Scientist: What surface does this nanobody cover?

Colleague: A patch of strands, loops and helix on a bacterial DUF4440 domain-containing protein, mixing hydrophobic, polar and acidic side chains. All structures and outcomes here are computed predictions, untested by experiment.

Scientist: The target sequence is: MEISIQTQEIESLEKQLIEAIKKSDIPFLESVIHEDLRFIAPNGLIVTKEMDLDSHKNKTMLVESIVSKLEEIQIINDTAIVLIVYDTKGTMLGNPIEGRFRYLRVWKQFSNGYQIIAGSCIKIES

The starting nanobody is: QVQLQESGGGLVQAGGSLRLSCAASGSSLKGVLVGWYRQAPGKQREFVAISYKETTEYAGSVKGRFTISRDNAKNTVYLQMNSLEPEDTAVYYCNVQGVFGDYWGQGTQVTVSA

Co-folded model of the target and the binder:
């Protein structure tokens, strides 16, 4: 079976994800995060879907702004690997966050749409 | 800004028990990963226990003797330490983990005498 991911679809989802993160759009986040997600945070914490959604639901993470720079989208069959940099401002547990972060994000095509199945994030200089 | 204050440490004889508390202010611990770590003199800080909702995990050296629990209404996490041994002597730290960083308390000293 031929599987063909369109780069434009991934670009659109990445833009929608940024808005969902800023607005804590739980329905959207729930729809695009795979149940078995593993995400490595900058501090080494392994974040699951439940943990990520909880940070929004409980307002322990509030993202006020993201300025993004898409670095690469690589399509491999039913999988898209995204490298993207976020300049982020917000709060975590009431403490200000401000920094530049490089994300690696893996999207996989399923019968009902694309979902994020894995990723990681590191803080980078300036 | 979240602040964590540990309490309940002290001097106890081997075989005894202590309950540590970690009270949080400035942010809710509901749905937040909270842990206990310890550091003995001259050693690296080591993992003791974590709690996330109904899930708990323990270091092998304390499993069966220590129990982490939480009271979300009091915004407090506890570490019940039973069957204490001299090697449990350390400063115990409460920690909350966020995606963008860790937040630590000041620590509470536990000393277990032979």
């Amino acid at each position: 079976m031929e599987i063909s991911i369109q780069t434009q679809e991934i670009e659109s989802l990445e833009k929608q994800l940024i808005e969902a993160i800023k607005k804590s759009d739980i329905p959207f986040l729930e729809s695009v995060i795979h149940e078995d997600l593993r995400f490595i945070a900058p501090n080494g914490l392994i974040v699951t879907k439940e943990m990520d959604l909880d940070s929004h639901k409980n307002k322990t993470m509030l993202v006020e702004s993201i300025v993004s720079k898409l670095e690469e989208i690589q399509i491999i069959n039913d999988t898209a690997i995204v490298l993207i940099v976020y300049d982020t401002k917000g709060t975590m547990l009431g403490n200000p966050i401000e920094g530049r972060f490089r994300y690696l994000r893996v999207w996989k095509q399923f019968s009902n749409g694309y979902q994020i199945i894995a990723g990681s994030c590191i803080k980078i200089e300036s | 800004q979240v602040q964590l204050q540990e309490s309940g440490g002290g001097l106890v004889q081997a075989g005894g028990s202590l309950r540590l508390s970690c009270a949080a202010s400035g942010s809710s611990l509901k749905g937040v990963l909270v842990g206990w770590y310890r550091q003995a003199p001259g050693k690296q800080r080591e993992f003791v226990a974590i709690s996330y909702k109904e899930t708990t995990e323990y270091a092998g050296s304390v499993k069966g003797r220590f129990t982490i629990s939480r009271d979300n209404a009091k915004n407090t996490v506890y570490l019940q330490m039973n069957s204490l041994e001299p090697e449990d002597t350390a400063v115990y730290y409460c920690n909350v983990q966020g995606v963008f960083g860790d937040y630590w308390g000041q620590g509470t000293q536990v000393t277990v005498s032979a």

Numbering runs sequentially along each chain, without an antibody scheme. The first trial is p.Gly98Arg/p.Asp102Tyr, in the binder's CDR3, where Asp102 and the Gly98 backbone hydrogen-bond to target Asn43. Where does it stand against the starting design, our incumbent?

Colleague: Far behind in predicted binding. No reliable pose emerges, so crowding near Asn43 by two larger side chains is only a guess.

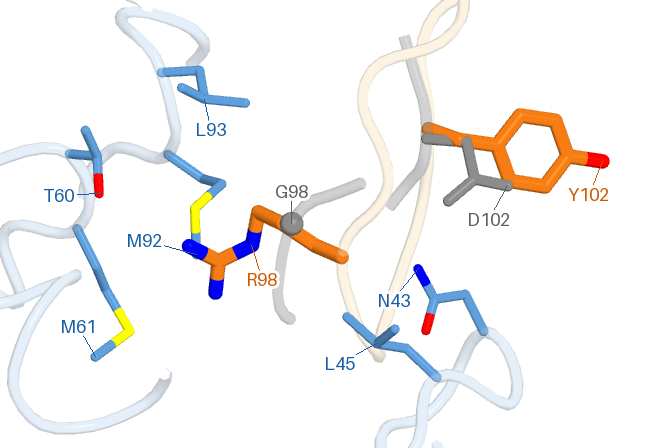
The p.Gly98Arg/p.Asp102Tyr variant is overlaid on the earlier pose near target Asn43 and Met92, with old side chains gray, new ones orange and target residues blue. Only one of the repeated predictions is pictured each time, with dashes for its possible hydrogen bonds; the text goes by what most predictions agree on, which may be fewer bonds.

Scientist: What's the likely effect of p.Tyr52Trp/p.Tyr103Thr? In CDR2, Tyr52 hydrogen-bonds to target Asp54 and the backbone of Glu50 and Met51. In CDR3, Tyr103 bonds to the target's Met92 backbone and rests against Leu93 and Asn95.

Colleague: Likely no real change, so the incumbent stays. Trp52 lies against the same three residues without hydrogen bonds, and Thr103 bonds to target Asn95. New contacts elsewhere, including binder Leu33 on target Leu45, may offset the losses.

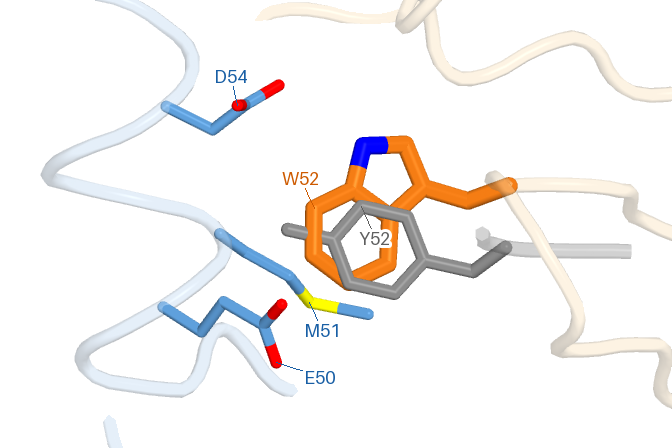
Change p.Tyr52Trp is shown beside target Glu50, Met51 and Asp54.

Scientist: What's the verdict on p.Gln97Val/p.Gly98Arg? Binder Gln97 leans on target Leu45, beside Gly98's bond to Asn43.

Colleague: Unfavourable, with weaker predicted binding and an uncertain pose. Both variants carrying Arg98 lose, which casts suspicion on it without isolating it.

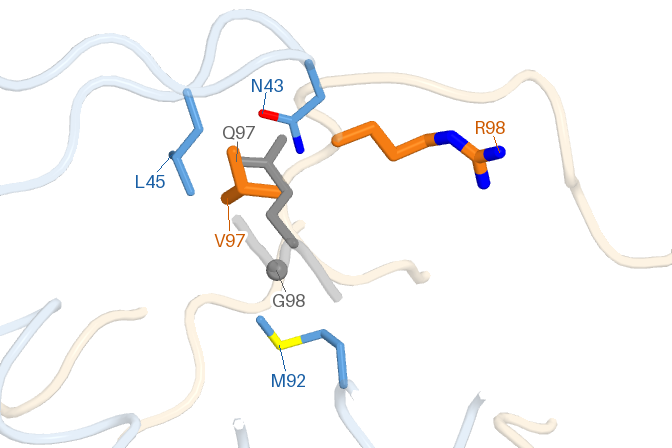
The p.Gln97Val/p.Gly98Arg variant is overlaid on the earlier pose near target Asn43, Leu45 and Met92.

Scientist: Is the binder improved by p.Gln97Glu/p.Val99Asp? Gln97 meets target Leu45, and Val99 meets Ala41 and Met92.

Colleague: It appears not; predicted binding worsens. The placement is unreliable, but shedding water from two carboxylates against hydrophobic residues would plausibly be costly.

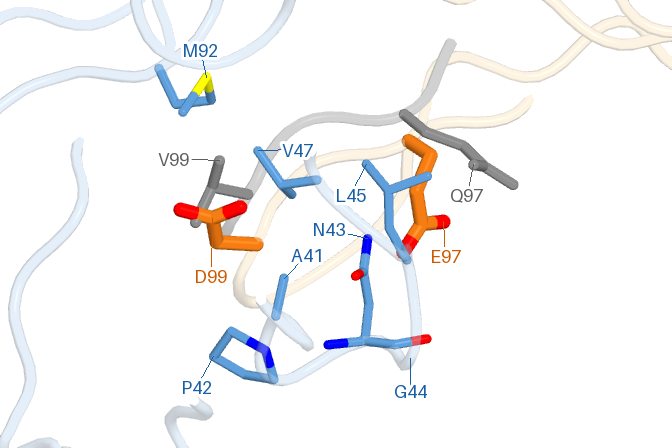
The p.Gln97Glu/p.Val99Asp variant is overlaid on the earlier pose near target Ala41, Leu45 and Met92.

Scientist: Where does p.Val99Ser/p.Tyr103Pro stand? It replaces the valine on target Ala41 and Met92 and the tyrosine on Leu93 and Asn95.

Colleague: Behind the incumbent, as modelled, with no dependable pose. Serine offers less hydrophobic surface and proline restricts the backbone; either could be responsible.

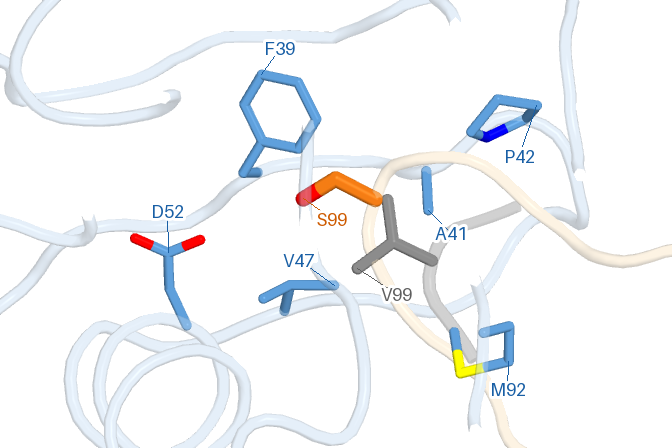
Change p.Val99Ser is shown near target Ala41, Val47 and Met92.

Scientist: What should we expect from p.Tyr52Phe/p.Lys53Asp? Beside Tyr52's hydrogen bonds, binder Lys53 forms salt bridges with target Glu50 and Asp54.

Colleague: A large predicted loss in binding. The pose is unresolved, but removing the hydroxyl and facing an acidic helix with another acid probably hurts.

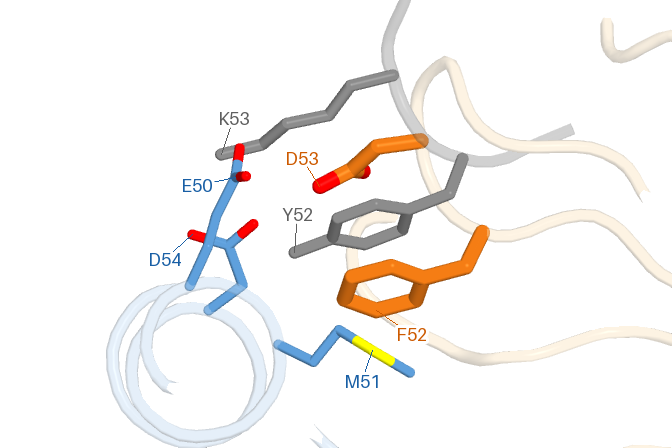
Changes p.Tyr52Phe/p.Lys53Asp are shown beside target Glu50, Met51 and Asp54.

Scientist: And the verdict on p.Ser27Asn/p.Gly31Ile, in CDR1? Ser27 touches target Leu93, while Gly31 grazes Asp54 and Asn58.

Colleague: Unfavourable: computed binding weakens. Without a trustworthy pose, contacts cannot explain why.

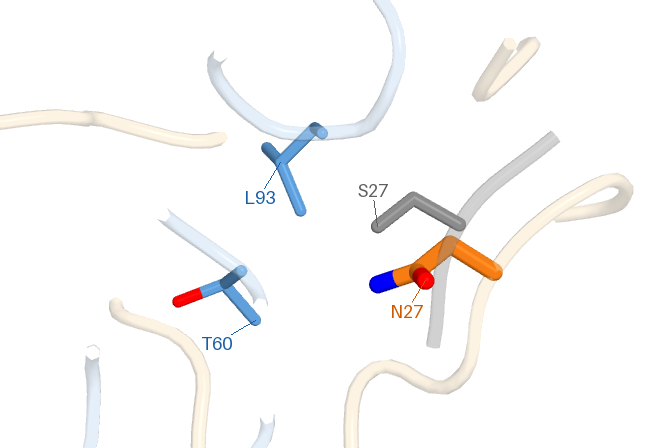
Change p.Ser27Asn is shown near target Thr60 and Leu93.

Scientist: Does p.Ser28Thr/p.Lys30Ile improve it? In CDR1, Ser28 brushes target Thr60 and Leu93, and Lys30's backbone bonds to Asn58.

Colleague: It appears so; predicted binding improves, making this the incumbent. Ile30 keeps the backbone bond and also packs against Asn58, while Thr28 remains peripheral. That packing may help, though neither change is isolated.

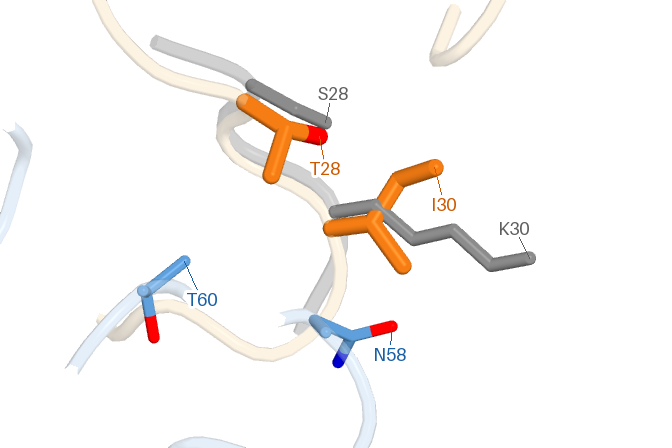
Changes p.Ser28Thr/p.Lys30Ile are shown near target Asn58 and Thr60.

Scientist: How does p.Ser27Asn/p.Gly98Asp compare? The old residues contact target Leu93 and Asn43, respectively.

Colleague: It is predicted to fall behind. Both contacts survive and Asp98 reaches target Met92, but binder Val99 loses Met92 and Ile30 stops packing against Asn58. A charge beside methionine may be unwelcome, although Asn27 also appears in an earlier loss.

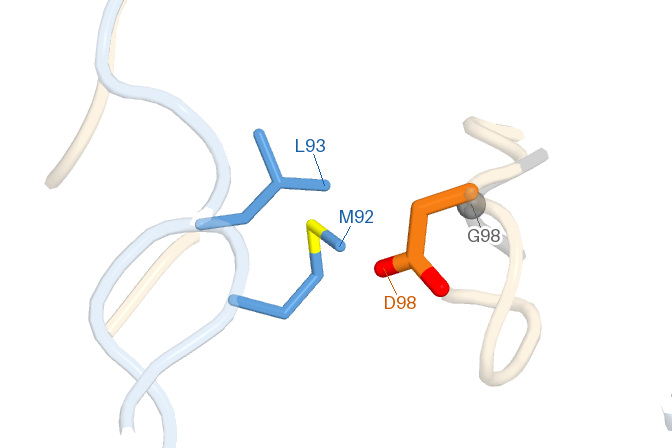
Change p.Gly98Asp is shown near target Met92 and Leu93.

Scientist: What's the likely effect of p.Tyr52Glu/p.Lys53Asn, replacing the pair that holds target Glu50, Met51 and Asp54?

Colleague: A large loss in modelled binding, with no convincing pose. Losing the ring and positive charge while adding an acid presumably mismatches this helix.

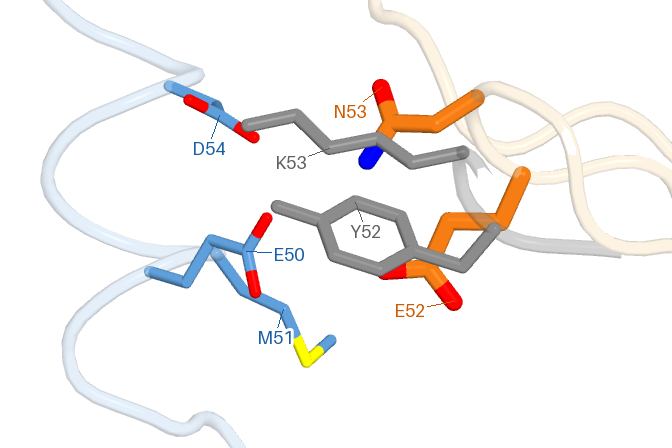
Changes p.Tyr52Glu/p.Lys53Asn are shown beside target Glu50, Met51 and Asp54.

Scientist: What's the verdict on p.Ile30Thr/p.Lys53Arg? Ile30 sits against target Asn58, and Lys53 bridges Glu50 and Asp54.

Colleague: Favourable: predicted binding improves, and both changes carry forward. Their contacts persist, and binder Tyr103 regains its bond to the target's Met92 backbone. Arginine's broad charged group may span the acids better, or threonine may better suit polar Asn58.

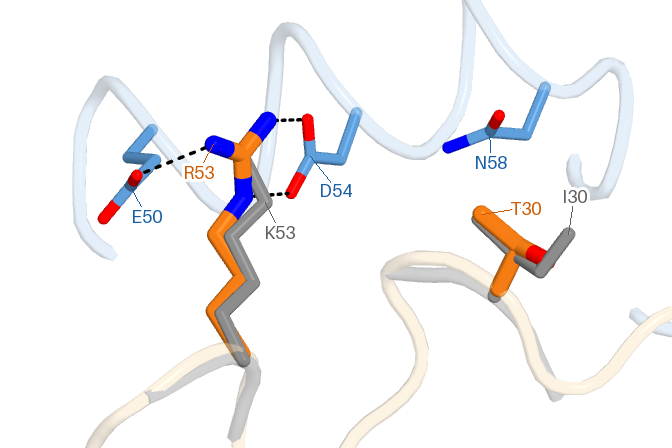
Changes p.Ile30Thr/p.Lys53Arg are shown near target Glu50, Asp54 and Asn58.

Scientist: Is the binder improved by p.Gln97Lys/p.Gly98Ala, at the contacts with target Leu45 and Asn43?

Colleague: The predictions say so, and this becomes the incumbent. Lys97 keeps Leu45; Ala98 keeps the Asn43 bond and adds Met92. Binder Val99 reaches target Val47, and Gly101's backbone replaces Asp102 in bonding to Asn43. A methyl may fit where larger, charged groups do not, but Lys97 could contribute too.

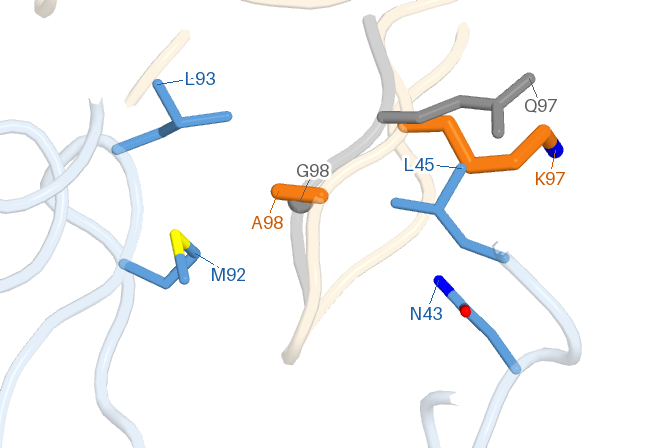
Changes p.Gln97Lys/p.Gly98Ala are shown near target Asn43, Leu45 and Met92.

Scientist: Where does p.Val32Ile/p.Tyr103Ile stand? CDR1's Val32 now touches target Thr60 and Leu93; binder Tyr103 engages Met92, Leu93 and Asn95.

Colleague: Far behind in computed binding. Ile32 retains only Thr60, and Ile103 only Leu93. The grip on that target loop probably loosens.

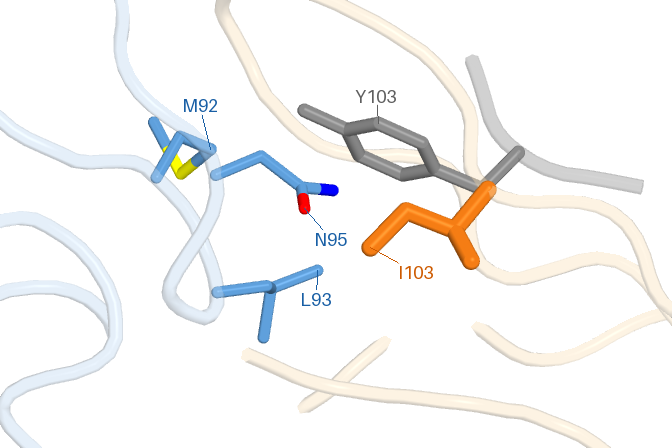
Change p.Tyr103Ile is shown beside target Met92, Leu93 and Asn95.

Scientist: What's expected of p.Gly26Asn/p.Tyr103Ala? It replaces that same tyrosine and a CDR1 glycine skimming target Leu93 and Gly94.

Colleague: A large predicted loss. Neither new residue keeps a consistent target contact, and alanine seems too short to stand in for the ring.

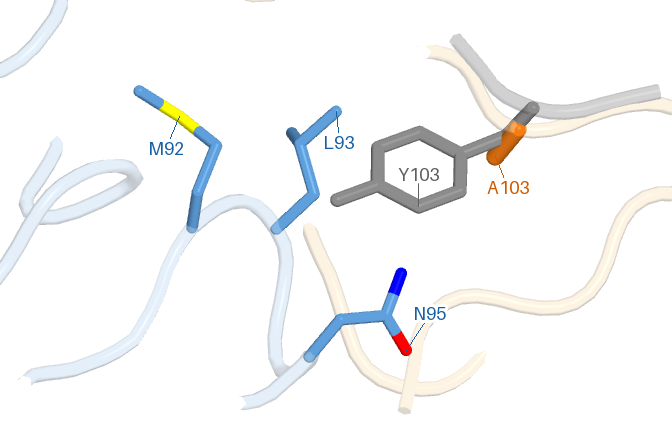
Change p.Tyr103Ala is shown beside target Met92, Leu93 and Asn95.

Scientist: The verdict on p.Thr30Phe/p.Phe100Thr? Thr30 contacts target Asn58, and CDR3's Phe100 nestles among target Met61, Met92, Ile97 and Phe101.

Colleague: Unfavourable, with much weaker predicted binding. Phe30 preserves the Asn58 contacts, but Thr100 loses Met61 and Phe101, suggesting an underfilled hydrophobic pocket.

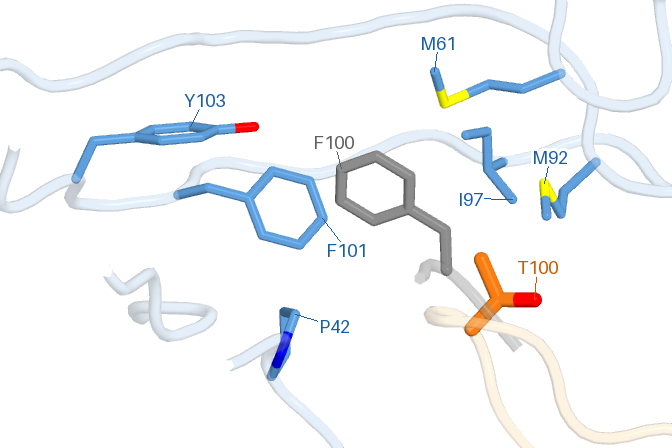
Change p.Phe100Thr is shown among target Met61, Met92, Ile97 and Phe101.

Scientist: Does p.Thr28Ser/p.Tyr103Asn help? Thr28 lightly touches target Asn58, Thr60 and Leu93, while the tyrosine holds Met92, Leu93 and Asn95.

Colleague: It appears not; modelled binding worsens sharply. Ser28 stays marginal, Asn103 only bonds to Asn95, and binder Phe100 loses target Met92. The missing ring probably matters, although threonine here is tolerated alongside Trp52 in the starting design, so context may count.

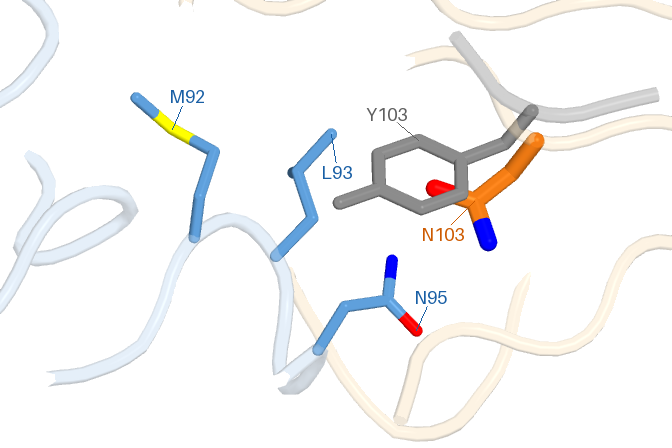
Change p.Tyr103Asn is shown beside target Met92, Leu93 and Asn95.

Scientist: Where does p.Thr30Tyr/p.Lys97Leu stand? Those residues rest on target Asn58 and Leu45, respectively.

Colleague: Behind the incumbent in predicted binding. Tyr30 keeps the backbone bond but loses the packing, while Leu97 still meets Leu45. The lost packing may matter, though the changes cannot be separated.

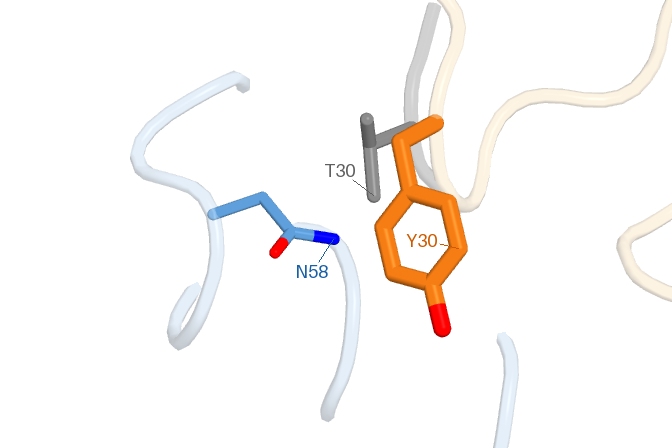
Change p.Thr30Tyr is shown beside target Asn58.

Scientist: Which design is best overall?

Colleague: The one carrying p.Ser28Thr/p.Lys30Thr/p.Lys53Arg/p.Gln97Lys/p.Gly98Ala. Its predicted binding is far better than the start's, with moderate confidence in the interface. Its sequence is: QVQLQESGGGLVQAGGSLRLSCAASGSTLTGVLVGWYRQAPGKQREFVAISYRETTEYAGSVKGRFTISRDNAKNTVYLQMNSLEPEDTAVYYCNVKAVFGDYWGQGTQVTVSA

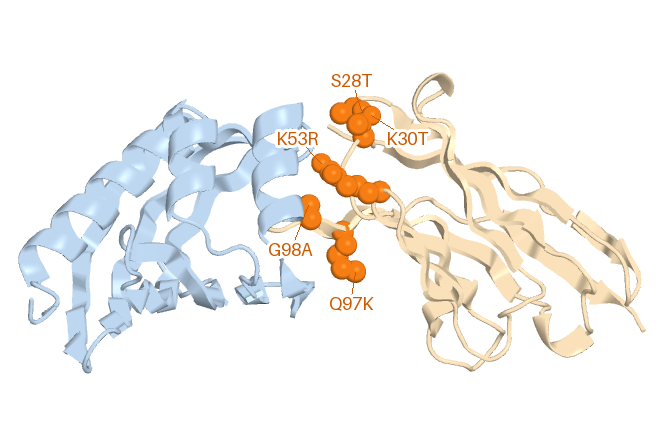
The final complex shows the target pale blue and the binder pale orange, with side chains differing from the start as orange spheres.

Scientist: So what does this target want from a binder?

Colleague: The predictions favour an aromatic residue at binder position 52 and a positive charge at 53, facing target Glu50 and Asp54. In CDR3, they favour a small residue at 98, hydrophobic Val99, Phe100 in the pocket, and Tyr103 against the target loop around Leu93, with backbone bonds to target Asn43. Binder Thr30 and Lys97 pack against target Asn58 and Leu45, while the binder's first two residues bond to the backbone of target Leu93 and Gly94.

They disfavour acids at binder positions 52, 53 and 99, charged side chains at 98, and shrinking the ring at 100 or, in most settings, 103. Every trial pairs two changes, so each single-position preference remains an inference.